# Fitting a nanobody to the alpha subunit of ATP synthase

A protein surface made largely of alanine, leucine, valine and phenylalanine offers few side chains for hydrogen bonding. A binder must match its shape closely and find polar partners where it can. The site studied here, a set of helices and adjoining loops on the ATP synthase F1 alpha subunit, posed this problem for a 112-residue nanobody.

Target sequence: MKKVAGPLKLDLAQYRALAAFAQFASDLDKATRDQLTRGEKLSEVIKQPQYQPLPVEKMVAILYVASRGQLDDIPTPRVKEFESGFYRFLESERATILAQLAASGALSDEIAAGLDEAVAAFRPGFLA

Starting nanobody: EVQLVESGGGLVQAGGSLRLSCVASGIILEGRLMAWYRQPPGNERDWVATILAELIFYADSVKGRFTVSRDNAKNTLYLQMNSLEPEDTATYYCWDYAGNIWGQGTLVTVSS

Folding the sequences together gives this model.
């Protein structure tokens, strides 16, 4: 079994690669209002403390739901709050999704559908 | 053991095309968060493109000229590079987020 839940060892090159991705991804969304908003939220999601990287199951989960527009209406200063709440919701209410992602390291159609349902269940409580 | 092996680099004239391959072993690429990066001579690695399942993102400098695709049967990630310019000269790497694994790179040289 791949040790996906173990700590990611970030070195300087890996950290710079993540930061560069975040910067250029947001630039690519300049063509439309939705694309600009989407890029801004993706950039915020990818920002990580250099020594506290997200495990793959959380990174994939949040990148997926952000790409689906689920963060478009979240104020940018609250994006990290949304992430933290969503991760706790998945851990407590949808743990099977995280276990499947951690085991495979991959986003399948089944996991994607589960994430769509999970974020729909989570969002009302966060937005209220 | 997870390994990523890039190939397809070489010398090409400006305006030309190349197709890079990244063959993976020890993991299944389908659905994984993968990326292409490049390192120009004497410079730092630059992000080129990212793929997560059907979602594909490109750096502004390559959008419209480069295309990422994946062949699940061959467990291979591709980078099709068209309308190449001298500033595209770099060593190109594929990267797996989950394993933090880089390939050894393939050199692309674009001459004027």
């Amino acid at each position: 079994m791949k040790k996906v839940a173990g700590p990611l060892k970030l070195d300087l090159a890996q950290y710079r690669a993540l930061a560069a991705f975040a910067q250029f991804a947001s630039d690519l969304d300049k063509a439309t209002r939705d694309q600009l908003t989407r890029g801004e939220k993706l950039s915020e999601v990818i920002k990580q403390p250099q020594y506290q990287p997200l495990p793959v199951e959380k990174m994939v989960a949040i990148l997926y739901v952000a790409s689906r527009g689920q963060l478009d209406d979240i104020p940018t200063p609250r994006v990290k709050e949304f992430e933290s709440g969503f991760y706790r919701f998945l851990e407590s209410e949808r743990a099977t999704i995280l276990a499947q992602l951690a085991a495979s390291g991959a986003l399948s159609d089944e996991i994607a559908a589960g994430l769509d349902e999970a974020v729909a269940a989570f969002r009302p409580g966060f937005l209220a | 053991e997870v390994q990523l092996v890039e190939s397809g680099g070489g010398l090409v004239q400006a305006g030309g095309s190349l197709r890079l391959s990244c063959v993976a072993s020890g993991i299944i690429l389908e659905g994984r968060l993968m990326a292409w990066y490049r390192q120009p001579p004497g410079n730092e690695r630059d992000w080129v493109a990212t793929i997560l399942a059907e979602l594909i993102f490109y750096a502004d400098s390559v959008k419209g000229r480069f295309t990422v695709s994946r062949d699940n049967a061959k467990n291979t990630l591709y980078l099709q590079m068209n309308s190449l310019e001298p500033e595209d000269t770099a060593t190109y790497y594929c990267w797996d987020y989950a394993g933090n694994i880089w390939g050894q790179g393939t050199l692309v040289t674009v001459s004027s």

Residues are numbered sequentially along each chain, without an antibody numbering scheme. All structures and outcomes were computed, and none has been checked by experiment. Each step made one or more changes to the template, meaning the best design up to that point, and was judged against it.

## Step 1: R32Y

The R32Y variant looked like a far worse binder than the template in the prediction. Arg32, in the binder's CDR1, had hydrogen-bonded to the backbone of target Ser104 and lain against Gly105 and Ala106. With tyrosine, no reliable binding pose emerged. A rigid ring probably could not reproduce the reach of arginine's flexible chain.

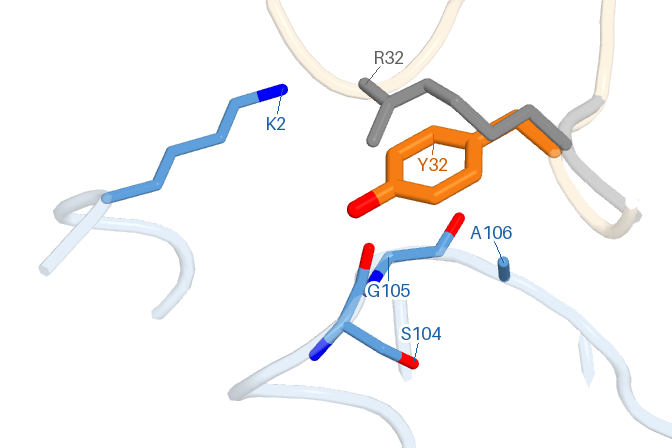
R32Y on the template's pose near target Ser104, Gly105 and Ala106, with the old side chain gray, the new one orange and target residues blue. Only one of the repeated predictions is pictured each time, with dashes for its possible hydrogen bonds; some don't hold up in repeat predictions, and the text doesn't count them.

## Step 2: R32G

The binder bearing R32G was predicted to underperform the template by a wide margin, and its placement was uncertain. Glycine removed the side chain that had met target Ser104 through Ala106. Since it added no bulk, this result suggested that arginine's own contacts mattered.

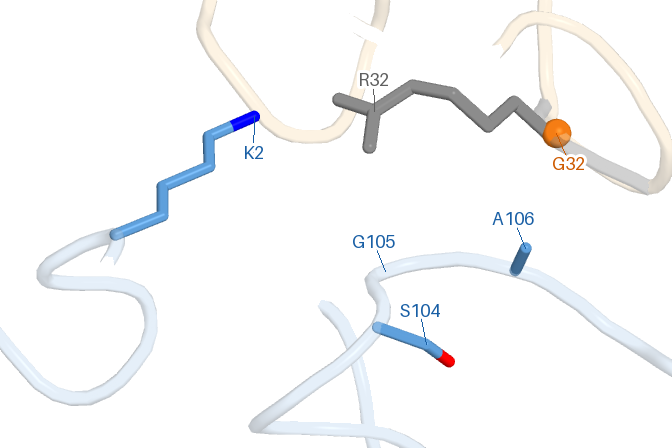
R32G overlaid on the template's pose beside target Ser104, Gly105 and Ala106.

## Step 3: L33P + A53M

Applied to the template, L33P + A53M strongly disfavored predicted binding and left no dependable pose. The binder's Leu33 had packed on target Leu63, while Ala53 in CDR2 had only grazed target Leu107. Proline can distort a backbone and methionine needs more room than alanine, so either might have been responsible.

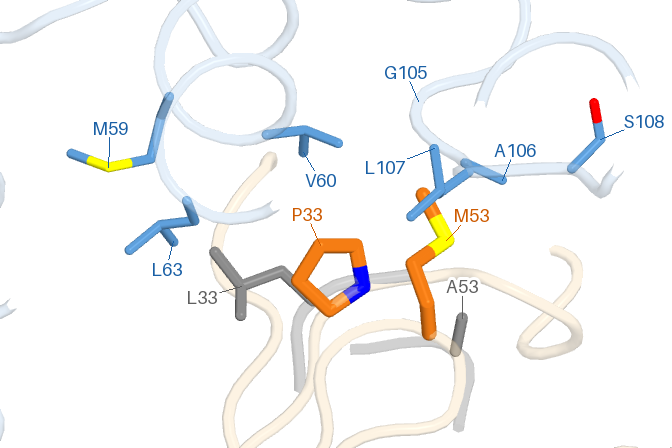
L33P + A53M on the template's pose, with target Val60, Leu63 and Leu107.

## Step 4: L33V

With L33V introduced, the computed affinity of the binder fell sharply, and the complex could not be modelled with confidence. Valine is nonpolar like leucine, but shorter and branched closer to the backbone. Hydrophobicity alone was evidently insufficient, and reaching target Leu63 may have required leucine's length and shape.

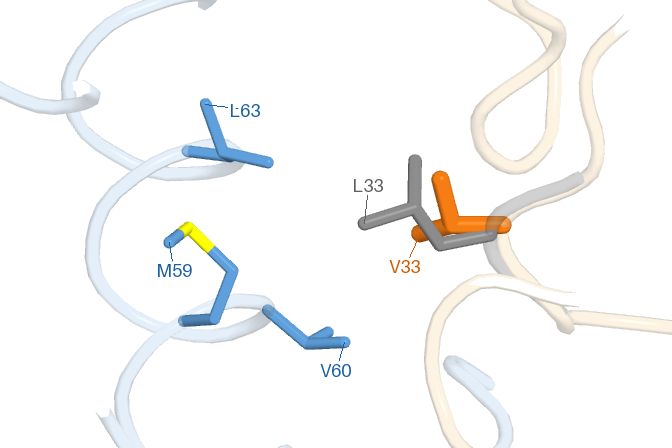
L33V on the template's pose, facing target Met59, Val60 and Leu63.

## Step 5: G99L

The G99L variant looked like a better binder in the model and became the template. Neither glycine nor leucine at this CDR3 position held a steady contact with the target, so direct contacts did not explain the gain. The pose shifted, perhaps because replacing glycine restricted the loop's conformations.

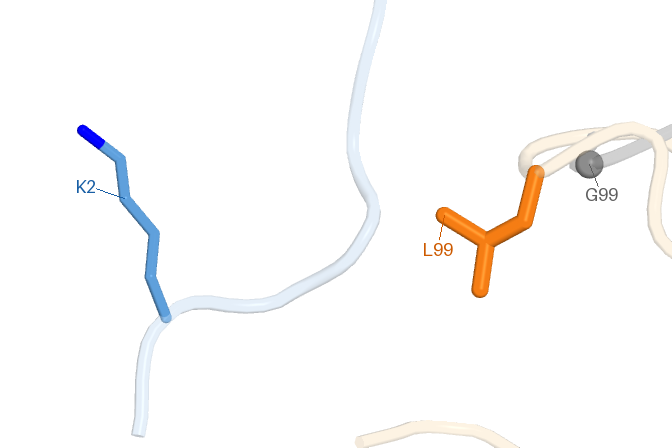
G99L shown with target Lys2.

## Step 6: L55I + N100R

The binder bearing L55I + N100R outperformed the template in the prediction, and both changes were carried forward. In CDR2, Ile55 packed on target Ser67 as leucine had. In CDR3, Asn100 had merely brushed target Leu10 and Gln14, whereas the longer Arg100 packed on Ala17 and hydrogen-bonded to the backbone of Leu54. These contacts offered a plausible explanation, but the pose also shifted and neither change was tested alone.

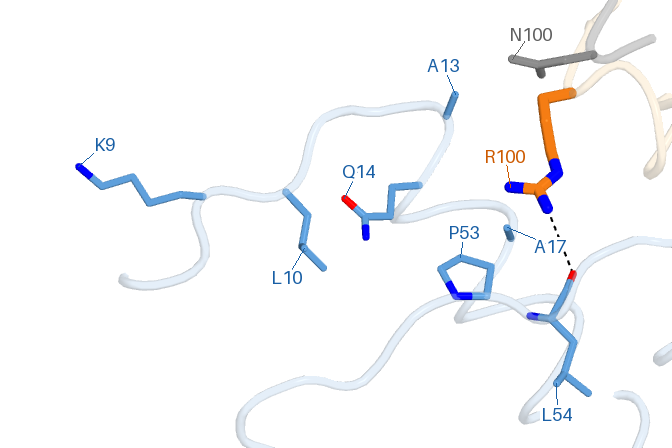
N100R among target Leu10, Gln14, Ala17 and Leu54.

## Step 7: E54D

Applied to the template, E54D was about neutral for predicted binding and was not kept. It shortened an acidic side chain in the binder's CDR2 while preserving the charge. The pose moved, but neither residue engaged the target steadily, consistent with the small effect.

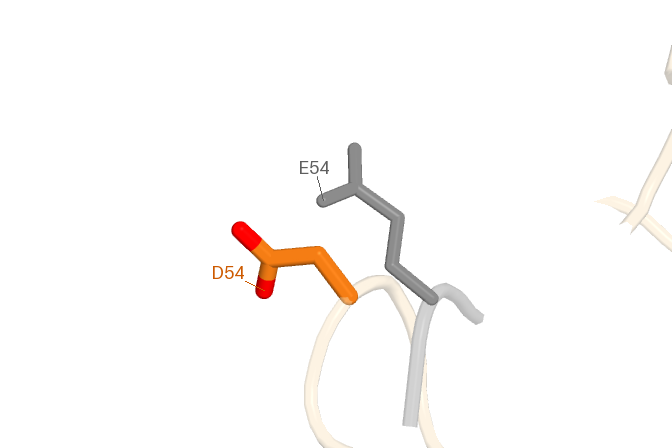
E54D, with no target residue close enough to be drawn.

## Step 8: T50S + F57V + R100K

With T50S + F57V + R100K introduced, the expected affinity dropped steeply and the binder took up a different pose. Its Thr50 had packed on target Phe24, and Arg100 had contacted Ala17 and the Leu54 backbone. Serine and lysine kept none of these contacts, while position 57 had no steady partner before or after. Losing threonine's methyl group or arginine's guanidinium group could have mattered, but the three changes could not be separated.

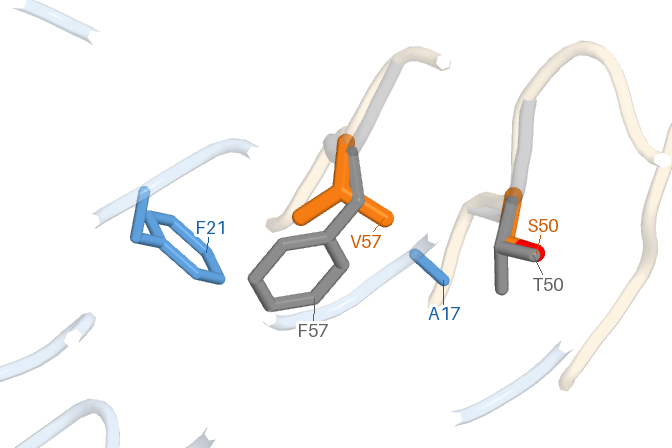
F57V and T50S near target Ala17 and Phe21, with the old binder laid onto the new pose.

## Step 9: G31R + L52Y

The G31R + L52Y variant was modelled as a much worse binder, with no trustworthy pose. The binder's Gly31 had formed a backbone-to-backbone hydrogen bond with target Leu107, and Leu52 had packed on Val60 and Leu107. Both replacements were larger and more polar, and either could have crowded this nonpolar corner.

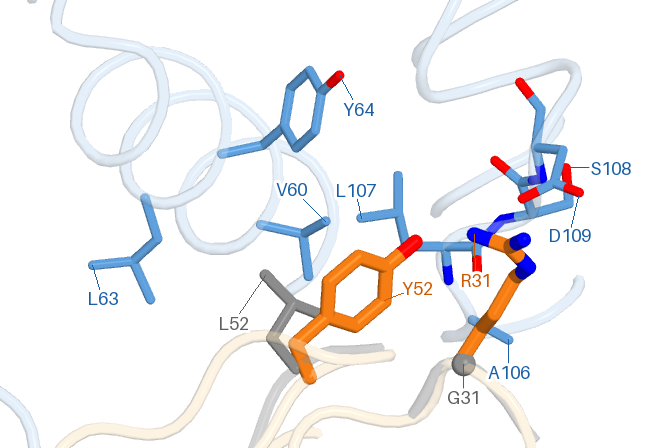
G31R + L52Y on the template's pose, around target Val60, Ala106 and Leu107.

## Step 10: Y97H

The binder bearing Y97H was predicted to fall far short of the template and could not be placed reliably. Tyr97 in CDR3 had done two jobs, packing on target Val56 and Met59 and hydrogen-bonding to the Leu54 backbone. Histidine, shorter and more polar, probably could not cover the nonpolar surface and reach that backbone as well.

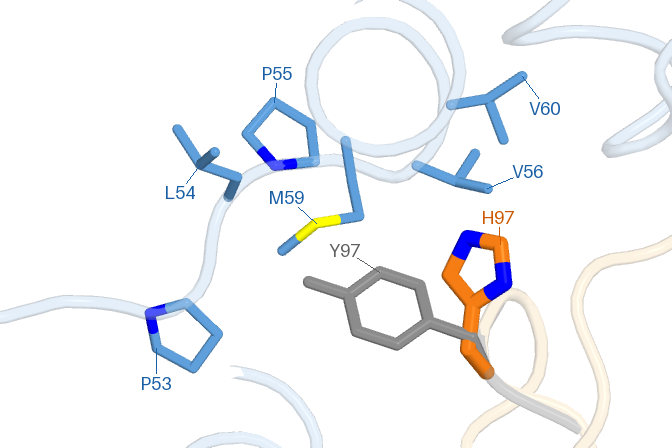
Y97H on the template's pose beside target Leu54, Val56 and Met59.

## Step 11: L33M + A98G

Applied to the template, L33M + A98G weighed heavily against computed binding, and no convincing pose was found. The binder's Leu33 had by now settled against target Phe24, Val60 and Leu63, and Ala98 against Val56. Methionine lacks leucine's branched shape and glycine lacks alanine's methyl group, so either change might have loosened the packing.

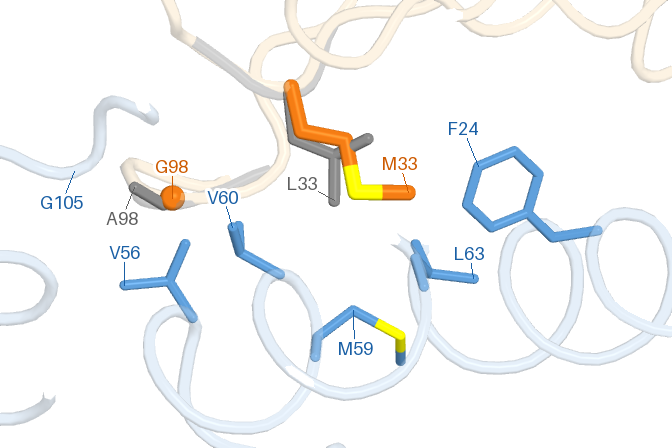
L33M + A98G on the template's pose, with target Phe24, Val56, Val60 and Leu63.

## Step 12: F57N

With F57N introduced, the predicted affinity fell greatly. The binder's Phe57, in CDR2, had made no steady target contact, whereas asparagine touched target Ile46 in a shifted pose. Elsewhere, the binder's Tyr97 lost its hydrogen bond to the target's Leu54 backbone. The aromatic ring may have supported the binding arrangement indirectly, and the new contact did not make up for its removal.

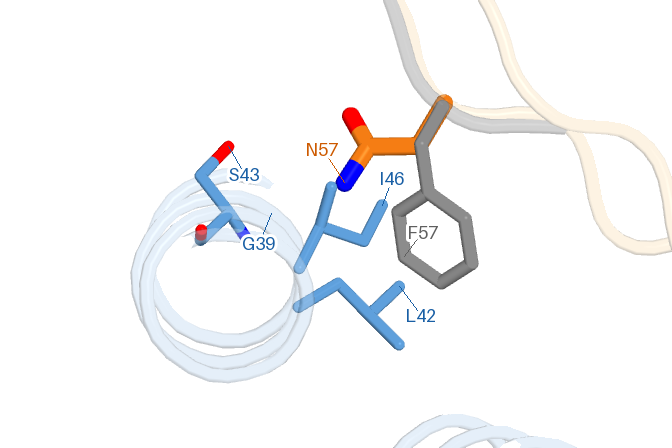
F57N near target Leu42, Ser43 and Ile46, with the old binder laid onto the new pose.

## Step 13: G31F + W95F + Y97V

The G31F + W95F + Y97V variant looked like a far weaker binder in the model, and its pose was unresolved. In the template, Gly31 had bonded to the target's Leu107 backbone, Trp95 had lightly touched Ala20, and Tyr97 had engaged Leu54, Val56 and Met59. Given step 10, losing the tyrosine might have been enough, though the other changes could have contributed.

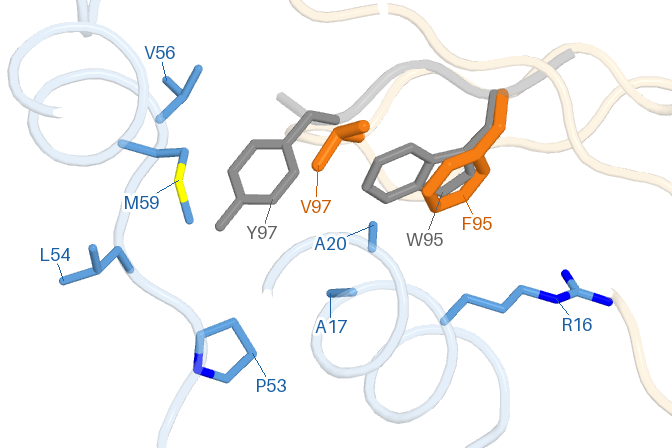
Y97V and W95F on the template's pose, near target Ala20, Leu54, Val56 and Met59.

## Step 14: G31N

The binder bearing G31N underperformed the template in the prediction. Asn31 preserved the backbone hydrogen bond to target Leu107, although the pose shifted, so the contacts did not account for the decline. Glycine's small size or backbone freedom may have suited this close approach, which would also fit the results with arginine and phenylalanine here.

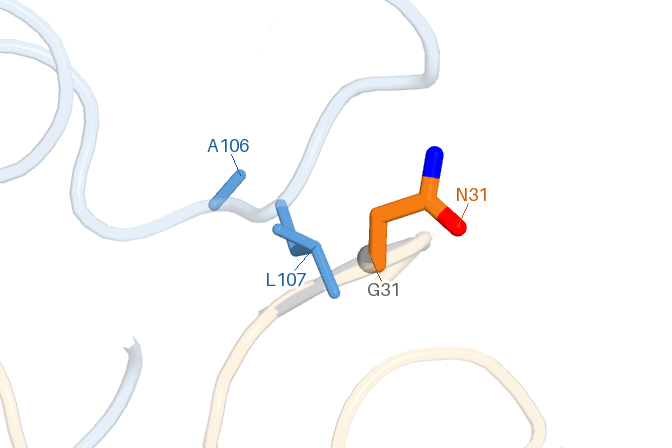
G31N beside target Ala106 and Leu107, with the old binder laid onto the new pose.

## Step 15: E30N + I56T + F57W

Applied to the template, E30N + I56T + F57W favored predicted binding, and all three changes were retained. The binder's residue 30 still only skimmed target Ala106, and residue 56 still had no steady partner. Trp57, however, packed on target Phe24 and Leu63, a nonpolar surface well suited to its broad ring.

As the pose shifted, the binder's Tyr37 gained a hydrogen bond to the target's Ala17 backbone, its Glu44 formed a salt bridge with target Arg16, and its Arg100 packed on target Gln14. Tryptophan was a plausible contributor, but no variant isolated its effect.

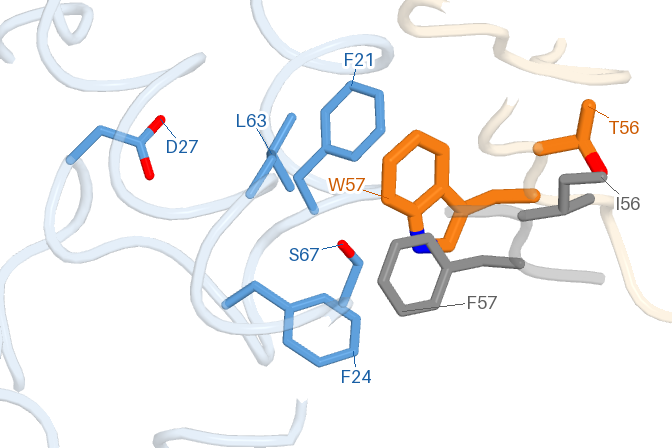
F57W and I56T, with target Phe21, Phe24, Leu63 and Ser67.

## Step 16: R32I + I55F + Y97S

With R32I + I55F + Y97S introduced, the modelled affinity fell a long way and no credible pose remained. Isoleucine could not supply the side-chain hydrogen bond from the binder's Arg32 to target Ser104. Serine lacked the ring with which Tyr97 had covered target Leu18, Val56 and Met59, and phenylalanine added bulk where Ile55 had met target Tyr64 and Ser67. Any of these could have been damaging.

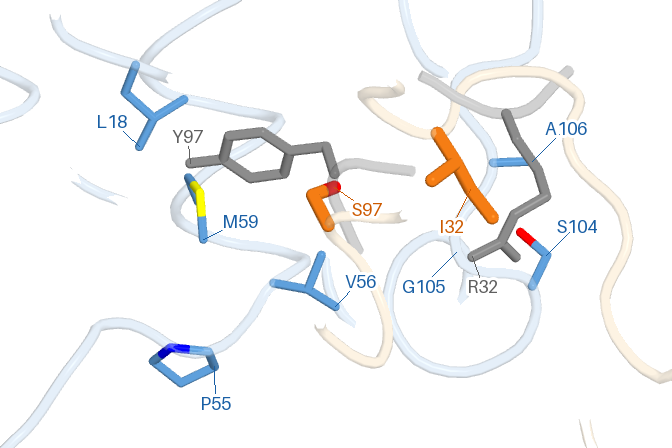
Y97S and R32I, with target Leu18, Val56, Met59, Ser104 and Ala106.

## Step 17: R32Y

The R32Y variant again looked like a much poorer binder in the prediction, with no reliable pose. The binder's Arg32 had still been bonding to the target's Ser104 backbone and packing on Ala106. The gains made since step 1 had apparently not made those contacts dispensable.

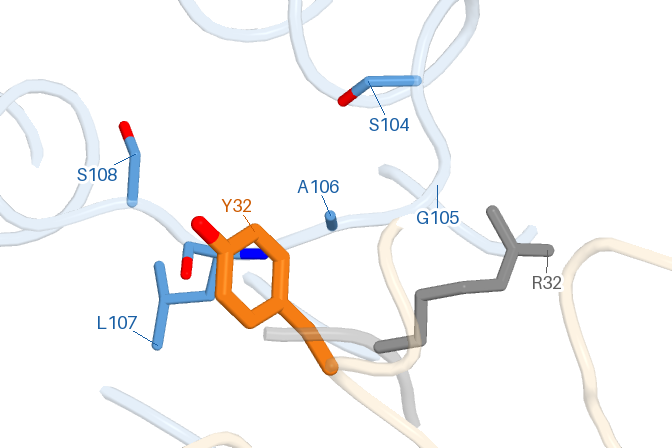
R32Y on the template's pose beside target Ser104, Ala106 and Leu107.

## Step 18: L33N

The binder bearing L33N was computed to perform far below the template and could not be positioned with confidence. Its Leu33 had packed on target Met59, Val60 and Leu63. Asparagine is similar in outline, but its amide would probably have been buried there without hydrogen-bonding partners. Together with the valine result, this suggested a need for both leucine's shape and its nonpolar character.

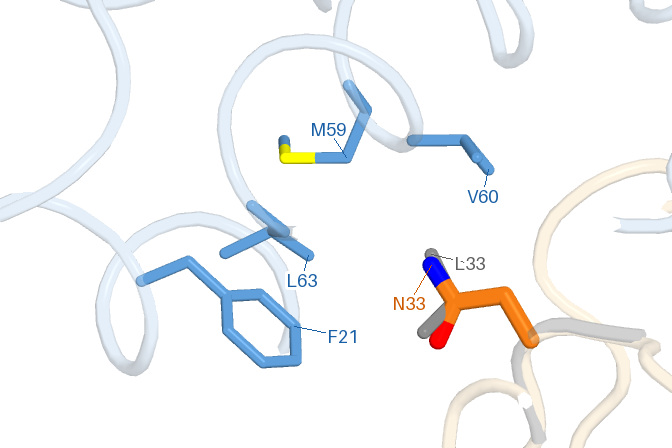
L33N on the template's pose, facing target Met59, Val60 and Leu63.

## The resulting design

The best design overall came from step 15 and carried E30N + L55I + I56T + F57W + G99L + N100R. It was predicted to bind far better than the starting nanobody, and its interface was modelled with confidence.

Final nanobody: EVQLVESGGGLVQAGGSLRLSCVASGIILNGRLMAWYRQPPGNERDWVATILAEITWYADSVKGRFTVSRDNAKNTLYLQMNSLEPEDTATYYCWDYALRIWGQGTLVTVSS

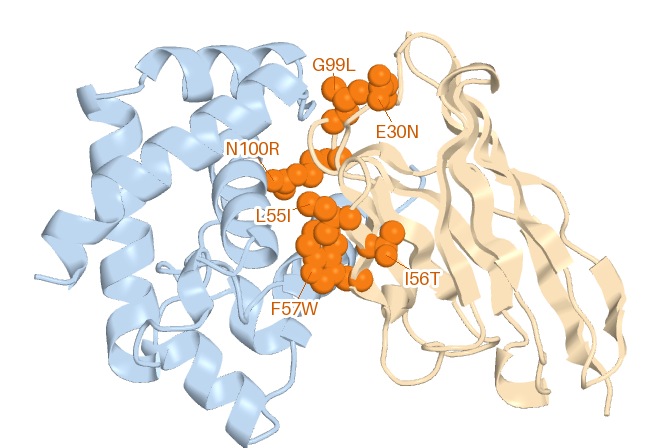
The final complex, with the target pale blue, the binder pale orange and side chains that differ from the start as orange spheres.

## What this target wants from a binder

The predictions favored closely fitted nonpolar packing, anchored by hydrogen bonds to the target's backbone. Single changes gave the clearest support to four binder residues. Tyr97 supplied a ring for target Leu18, Val56 and Met59 and a bond to Leu54. Leu33 fitted against target Met59, Val60 and Leu63. Arg32 provided a long hydrogen-bond donor for target Ser104, and Gly31, with no side chain, paired with the backbone of target Leu107.

With less direct evidence, the models favored a large aromatic at binder position 57 for target Phe24 and Leu63, aliphatic residues at 52, 55 and 98, threonine at 50 and arginine at 100. Leucine was preferred to glycine at 99 despite making no steady contact. The binder's framework completed the interface, with Glu44 and Asp46 forming salt bridges to target Arg16, and Tyr37, Trp47 and Trp102 lying along the same helix, though none of these was varied.

The predictions argued against replacing binder Arg32 or Tyr97, adding a side chain at 31, shortening Leu33, or placing a small polar residue at 33 or 57. Even changes as mild as leucine to valine could be costly when they fell on these closely fitted positions.